# Antibody Fv variants against the Burkholderiales antibiotic synthesis protein MbtH

Target sequence: MSTSCFDRDDDTFIVLVNHEDQYSIWPHWKAVPAGWTAVPGASGDKKTVLAFVDAAWTDMRPLSLRRWMDEQAAASR

Starting Fv, numbered sequentially along each chain: VH: EVQLVQSGAEVKKPGASVKVSCKASGYDFTGHFIHWVRQAPGQGLEWIGGIFPSDDDTKYRRKFQGRVTMTADTSTSTVYMELSSLRSEDTAVYYCTRVTFFGGPQYPDYWGQGTLVTVSS VL: DVQVTQSPSSLSASVGDRVTITCRSSQSLSYHSLGRYVSWYLHKPGKAPQLLIYGASNRASGVPDRFSGSGSGTDFTLTISSLQPEDFATYYCLQGSILDFTFGQGTKVEIK

This is the structural model for those sequences.
């Protein structure tokens, strides 16, 4: 049996996102850390929120890196 | 910018305990997990466990359960790992490491310099 | 419990050679979930491990283009397209899910 609150399959989780479009799951009762924002409507058991993140987070590169790479590609055209 | 600075080398006898510190700087200490990894001579890297410093939520590899304790002091941005009932096979370099995000899948991105713990009679 | 096996355990190669290291997981790892993390590390004696690849295929900041990662499911590879003298090291894959990490046993790359 796990001792971590992140391993509790019977708890309610929310989904967090930061300014770099990176995602995390979070126990609903736990204070949201600075720099992270709860995603509206993305809550439920661990399986549900993991499925949400899987669908939403398709590019793991930080947003700032993605923007830099898009700028380099545009400059090459 | 992100730094993890560990306490110095330790020499211990079998049956003793060791407490290694890891002082973090350059990021939001309370918003990231700290994990501990060791490497014994001639062996690969071995995960020991991790801690979320803001509430001391911890998980230990089953092998270390009952012998390892991780704690955090948010006022000094320091994590501690204490390993008890030391044996000669606990001789290793112990690393602390930061994880890139919390609550989800994790991978170490910044590492401490390592702390050699030697257990000999 | 996820188990992770690297191959080969060691290899010898010359500067300029293409090197491929494989990592096999006992459970399927998927890019499309939070459990989708094979990452690759370089480790030299006396130094902390260095992240090379995260999320199976994403090169970490400052890592040279000669390093690339690929794979999905149970089979992952790290490729060094043209081995350099500074690439003499031990390489580890890491499988991670929430607070559940497993390193491969390591691959020692020796330069002739």
């Amino acid at each position: 049996m796990s001792t971590s609150c992140f391993d509790r399959d019977d708890d309610t989780f929310i989904v967090l996102v930061n300014h770099e479009d990176q995602y995390s799951i979070w126990p609903h009762w736990k204070a949201v850390p600075a720099g992270w924002t709860a995603v509206p409507g993305a809550s439920g058991d661990k399986k549900t929120v993991l499925a949400f993140v899987d669908a939403a987070w398709t590019d793991m590169r930080p947003l700032s890196l993605r923007r830099w790479m898009d700028e380099q590609a545009a400059a090459s055209r | 910018e992100v730094q993890l600075v560990q306490s110095g080398a330790e020499v211990k006898k079998p049956g003793a305990s060791v407490k290694v510190s890891c002082k973090a700087s350059g990021y939001d200490f309370t918003g990231h997990f700290i994990h501990w990894v060791r490497q014994a001579p001639g062996q690969g890297l071995e995960w020991i466990g991790g801690i979320f410093p803001s509430d001391d939520d911890t998980k230990y590899r089953r092998k270390f359960q009952g012998r390892v304790t991780m704690t955090a002091d948010t006022s000094t941005s320091t994590v501690y790992m204490e390993l008890s009932s030391l044996r000669s096979e606990d001789t290793a370099v112990y690393y602390c490491t930061r994880v890139t995000f919390f609550g989800g899948p994790q991978y170490p991105d910044y590492w401490g310099q390592g702390t050699l713990v030697t257990v000999s009679s | 419990d996820v188990q992770v096996t690297q191959s080969p355990s060691s290899l010898s190669a010359s500067v300029g050679d293409r090197v491929t290291i494989t990592c096999r997981s006992s459970q399927s790892l998927s890019y499309h979930s939070l459990g989708r993390y094979v990452s690759w590390y370089l480790h030299k004696p006396g130094k902390a491990p260095q992240l090379l690849i995260y999320g199976a295929s994403n090169r970490a900041s400052g890592v040279p283009d000669r390093f690339s990662g690929s794979g999905s499911g149970t089979d992952f590879t790290l490729t060094i397209s043209s081995l350099q003298p500074e690439d003499f090291a031990t390489y580890y894959c890491l499988q991670g899910s929430i607070l559940d990490f497993t390193f491969g046993q390591g691959t020692k790359v020796e330069i002739k």

All structures and binding effects described here come from computation, not from measurement.

## CDR-H3 and the target strand

The first variant combines VH F101->Y and G103->S and scores below the starting design, which remains the reference. In the reference, VH F101 rests against target W36 and W57, while the VH G103 backbone hydrogen-bonds to target S24. The added hydroxyl groups may fit poorly here, but the variant cannot be placed reliably on the target.

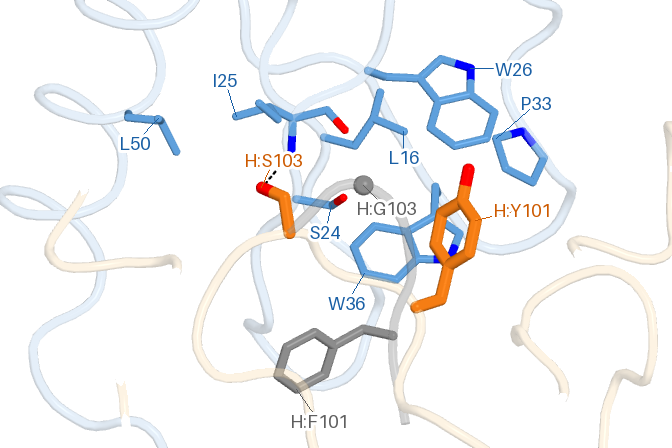
VH F101->Y and G103->S near target S24, W26 and W36, with old side chains gray, new ones orange and target residues blue. The close-ups each come from a single predicted structure, whose polar contacts are dashed; a bond that most other predictions lack is treated as absent in the text.

## The light-chain loops and their heavy-chain partners

Pairing VH D55->Y with VL R36->L is predicted to diminish binding. VH D55 forms a salt bridge with target K30, and VL R36 forms one with target D54 while hydrogen-bonding to the target W57 backbone. Neutral replacements cannot keep either bridge, a plausible cost, though the new geometry is uncertain.

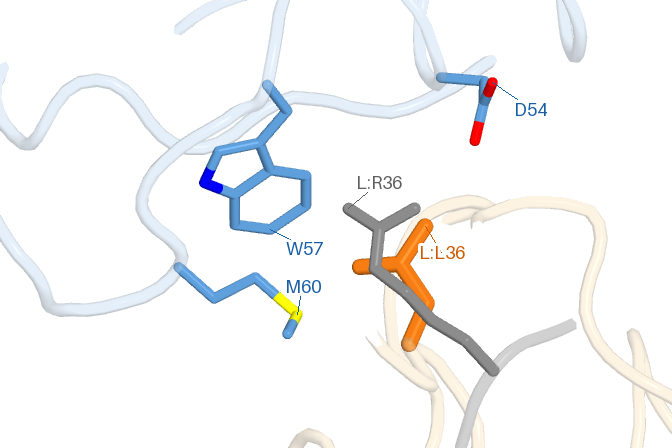
VL R36->L beside target D54, W57 and M60.

VL H32->S with L99->M gives a predicted gain and becomes the reference. VL residue 32 only grazes target D54 in either form, and the flexible methionine adds a glancing contact with target F6 to the one with S4. Such faint contacts do not explain the gain.

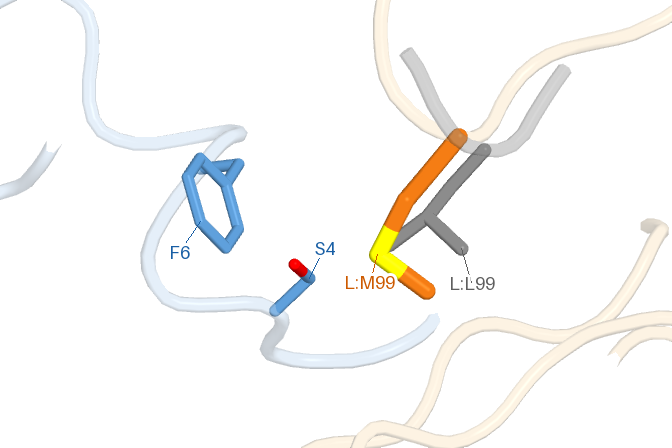
VL L99->M beside target S4 and F6.

With VH P105->G, VL R36->K and VL N58->M, the modelled interaction gets weaker. In the reference, VH P105 and VL R36 both lie against target W57, while VL N58 only skims target M60 and R61. No dependable structure emerges, but glycine may loosen CDR-H3, and lysine keeps arginine's charge without its broad hydrogen-bonding group.

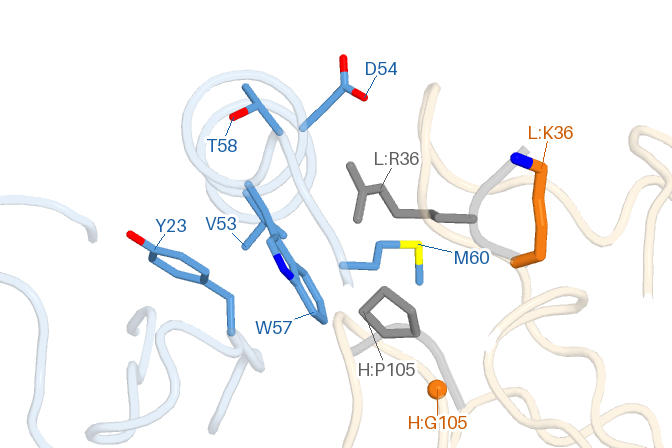
VL R36->K and VH P105->G near target D54, W57 and M60.

## CDR-H2 and the target's N-terminal segment

The combination of VH D57->E, VH P105->L and VL I98->V is predicted to destabilize the complex. VH D57 hydrogen-bonds to target S4 and the C5 backbone, VH P105 meets target W57, and VL I98 covers target F6 and I25. Changing the size of these side chains could spoil any of those fits, and the variant's binding mode is unresolved.

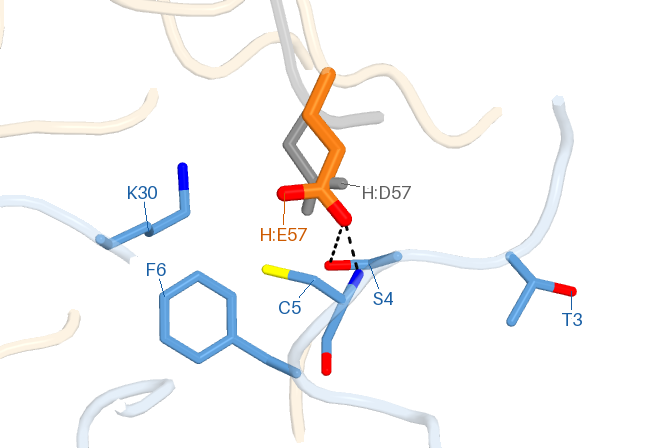
VH D57->E near target S4, C5 and F6.

VH F52->D, D57->N and G104->P together are predicted to boost binding, and all are carried forward. VH residue 52 trades packing against target W26 and K30 for a salt bridge to K30. VH N57 keeps the bond to the target C5 backbone but lets go of S4, and VH P104 exchanges a backbone bond to target S24 for nonpolar contact with L50.

Elsewhere, VH Q65 gains a hydrogen bond to target S2, while VH F101, G103 and P105 lose their respective contacts with target W36, S24 and W57. Charge pairing and a stiffer CDR-H3 may both help, but no single mutation can take the credit.

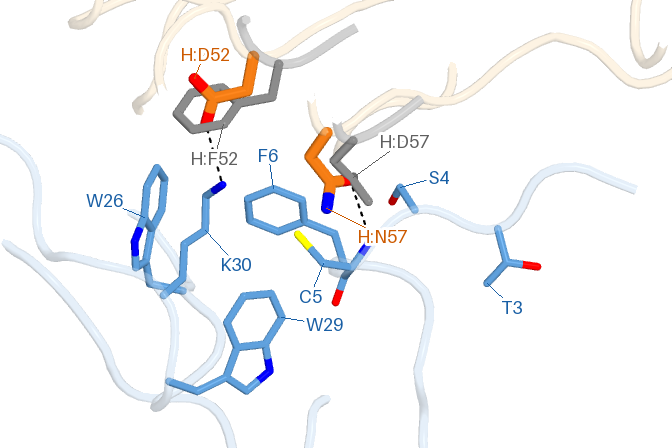
VH D57->N and F52->D near target S4, C5, W26 and K30.

The reversion VH N57->D scores above that design and becomes the reference. Aspartate retains the bond to the target C5 backbone and recovers packing against S4, although VL R36 loses its bridge to target D54 and its packing against W57. A short acidic side chain appears to suit this site better than the matching amide.

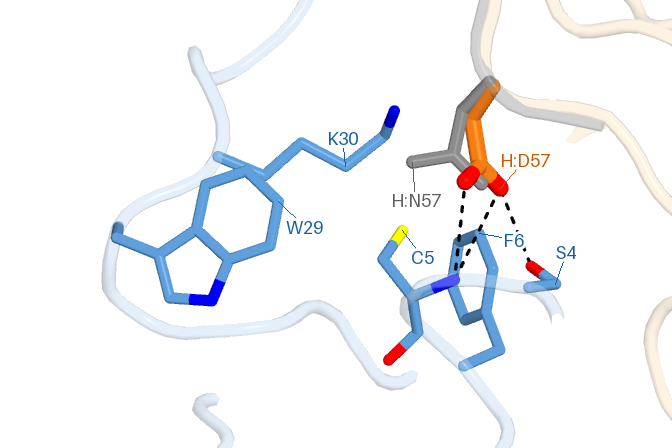
VH N57->D beside target S4 and C5.

A predicted loss follows from VH K59->N, VH P105->F and VL M99->S. VH residue 59 gives up its salt bridge to target D7, and VH D57 and Y60 lose hydrogen bonds to target C5 and S2. VH F105 still meets target M60, and VL S99 now touches target D7. A looser hold on the N-terminal segment is a likely cause.

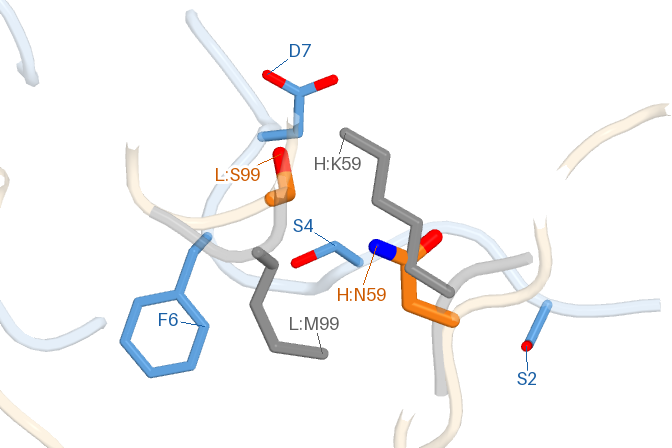
VH K59->N and VL M99->S near target S4, F6 and D7.

## CDR-L1 and the surface around target M60

Combining VH D55->S, VL S33->R and VL Y54->Q brings a large predicted loss. These mutations remove a charge partner of target K30, place a bulky residue near target D54 and take an aromatic ring away from target M60. The resulting model is too uncertain to show which matters most.

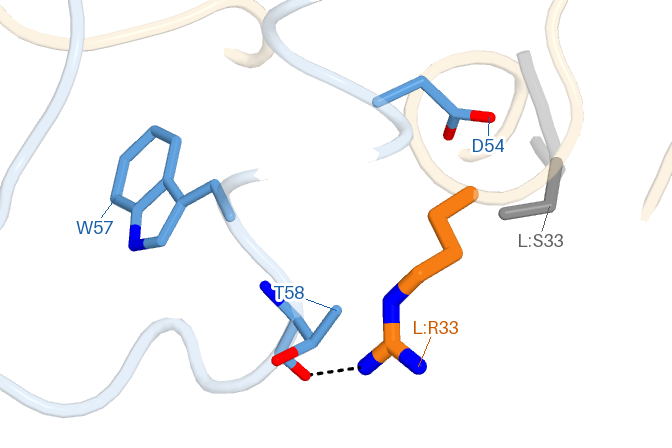
VL S33->R near target D54, W57 and T58.

VL R36->Q alone scores far below the reference. Arginine hydrogen-bonds to the target W57 backbone and lies along M60, whereas glutamine makes no lasting contact. VH Y60 and R62 also lose hold of target S2 and M1. Because the reference already lacks the bridge to target D54, arginine's reach and shape may matter as well as its charge.

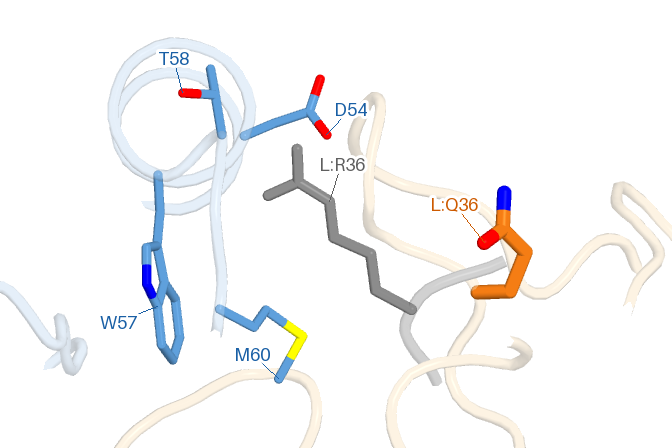
VL R36->Q near target D54, W57 and M60.

## The aromatic residues of CDR-H1 and CDR-H3

The modelled interaction gets much weaker with VH F33->M, F101->Y and Y107->K. VH residue 33 still contacts target F6, and VH residue 101 still contacts target W26 and P33, but its backbone bond to S24 disappears. VH K107 drops a marginal contact with target M60, VH F102 leaves target W57, and contacts with target M1 and S2 are lost. The spread of changes suggests a shifted fit.

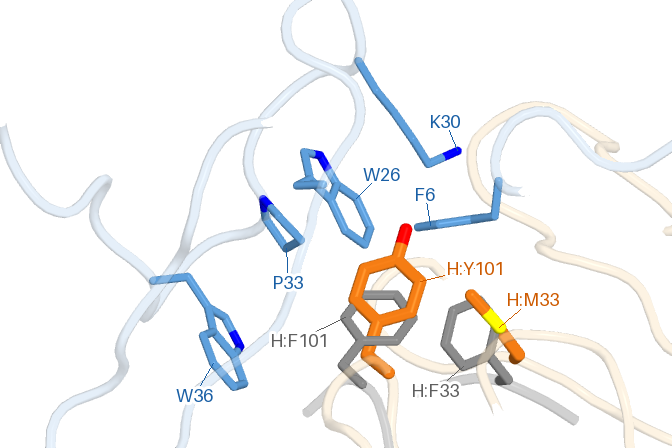
VH F101->Y and F33->M near target F6, W26 and P33.

VH F102->H, VH G103->V and VL M99->K are predicted to destabilize the complex greatly. Histidine gains a hydrogen bond to target Q22 but loses phenylalanine's packing against W36 and W57. Valine forfeits glycine's backbone bonds with target Y23 and I25, perhaps because its branched side chain crowds the strand. VL K99 stays peripheral, and a restored bridge from VL R36 to target D54 does not compensate.

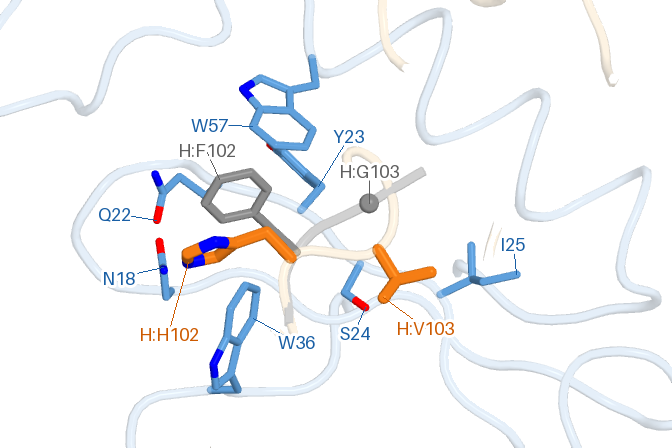
VH F102->H and G103->V near target Q22, Y23, I25, W36 and W57.

Together, VH F33->L and F101->T are predicted to diminish binding sharply. They remove one ring from target F6 and another from target W26 and P33. Smaller side chains probably cover these surfaces less well, though there is no trustworthy model of the new contacts.

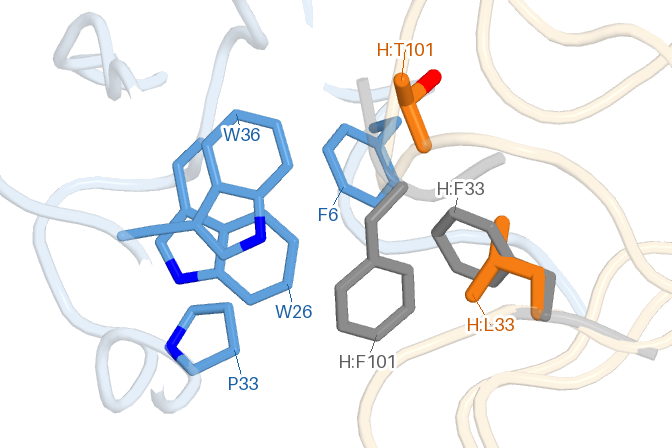
VH F101->T and F33->L near target F6, W26 and P33.

## Target K30 and the interface rim

VH D52->E leaves predicted binding essentially unchanged, so the reference keeps aspartate. Glutamate preserves the salt bridge to target K30 and adds packing against it, while contacts with target M1 and S2 drop away. Either acid seems able to reach this flexible lysine.

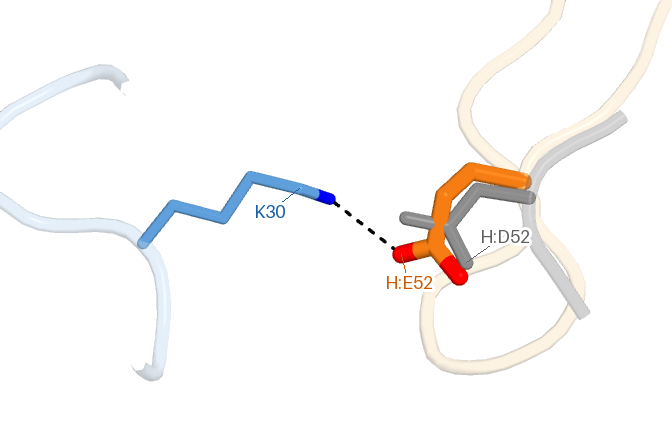
VH D52->E beside target K30.

The variant with VL N58->Q and M99->H scores below the reference. The new side chains sit more closely against target R61 and F6, respectively, and VL R36 regains its bridge to target D54. However, VH Y60, R62 and Q65 lose contacts with target M1 and S2, which may outweigh those additions.

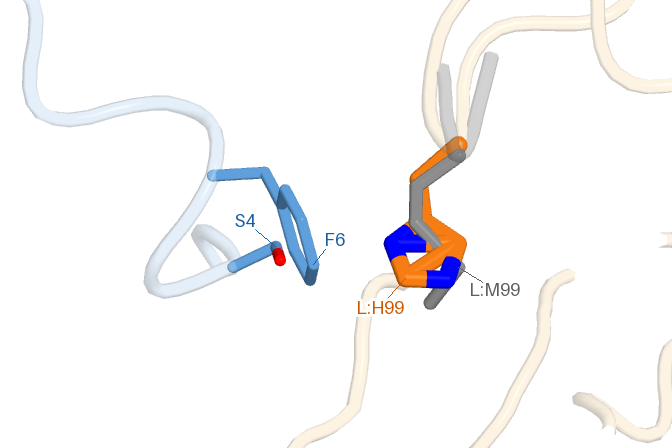
VL M99->H beside target S4 and F6.

## The interface as a whole

The best design carries VH F52->D and G104->P with VL H32->S and L99->M. It scores far above the start, and its interface is predicted with moderate confidence.

Its sequence: VH: EVQLVQSGAEVKKPGASVKVSCKASGYDFTGHFIHWVRQAPGQGLEWIGGIDPSDDDTKYRRKFQGRVTMTADTSTSTVYMELSSLRSEDTAVYYCTRVTFFGPPQYPDYWGQGTLVTVSS VL: DVQVTQSPSSLSASVGDRVTITCRSSQSLSYSSLGRYVSWYLHKPGKAPQLLIYGASNRASGVPDRFSGSGSGTDFTLTISSLQPEDFATYYCLQGSIMDFTFGQGTKVEIK

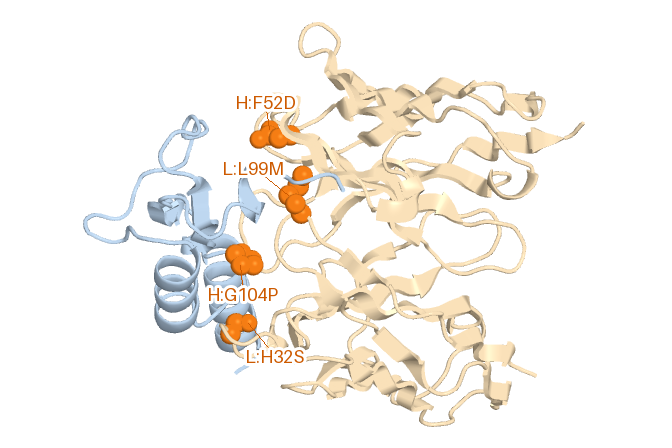
The whole complex, with the target pale blue, the binder pale orange and side chains that differ from the start as orange spheres.

The predictions favor a nonpolar center, with VH F33 against target F6, VH F101 against target W26 and P33, and VH F102 against target W36 and W57. Glycine at VH 103 appears to let the backbone pair with the target strand, beside a proline at VH 104 that meets target L50. VL I98 adds packing against target F6 and I25, and VL Y54 against target M60. These preferences rest on combined mutations, so their individual weights are uncertain.

Single mutations support arginine at VL 36 for the target W57 backbone and M60, and aspartate at VH 57 for target S4 and C5. The models also favor acids at VH 52 and 55 around target K30, and lysine at VH 59 opposite target D7. They disfavor combinations that replace the central phenylalanines, add a side chain at VH 103 or neutralize these charged positions.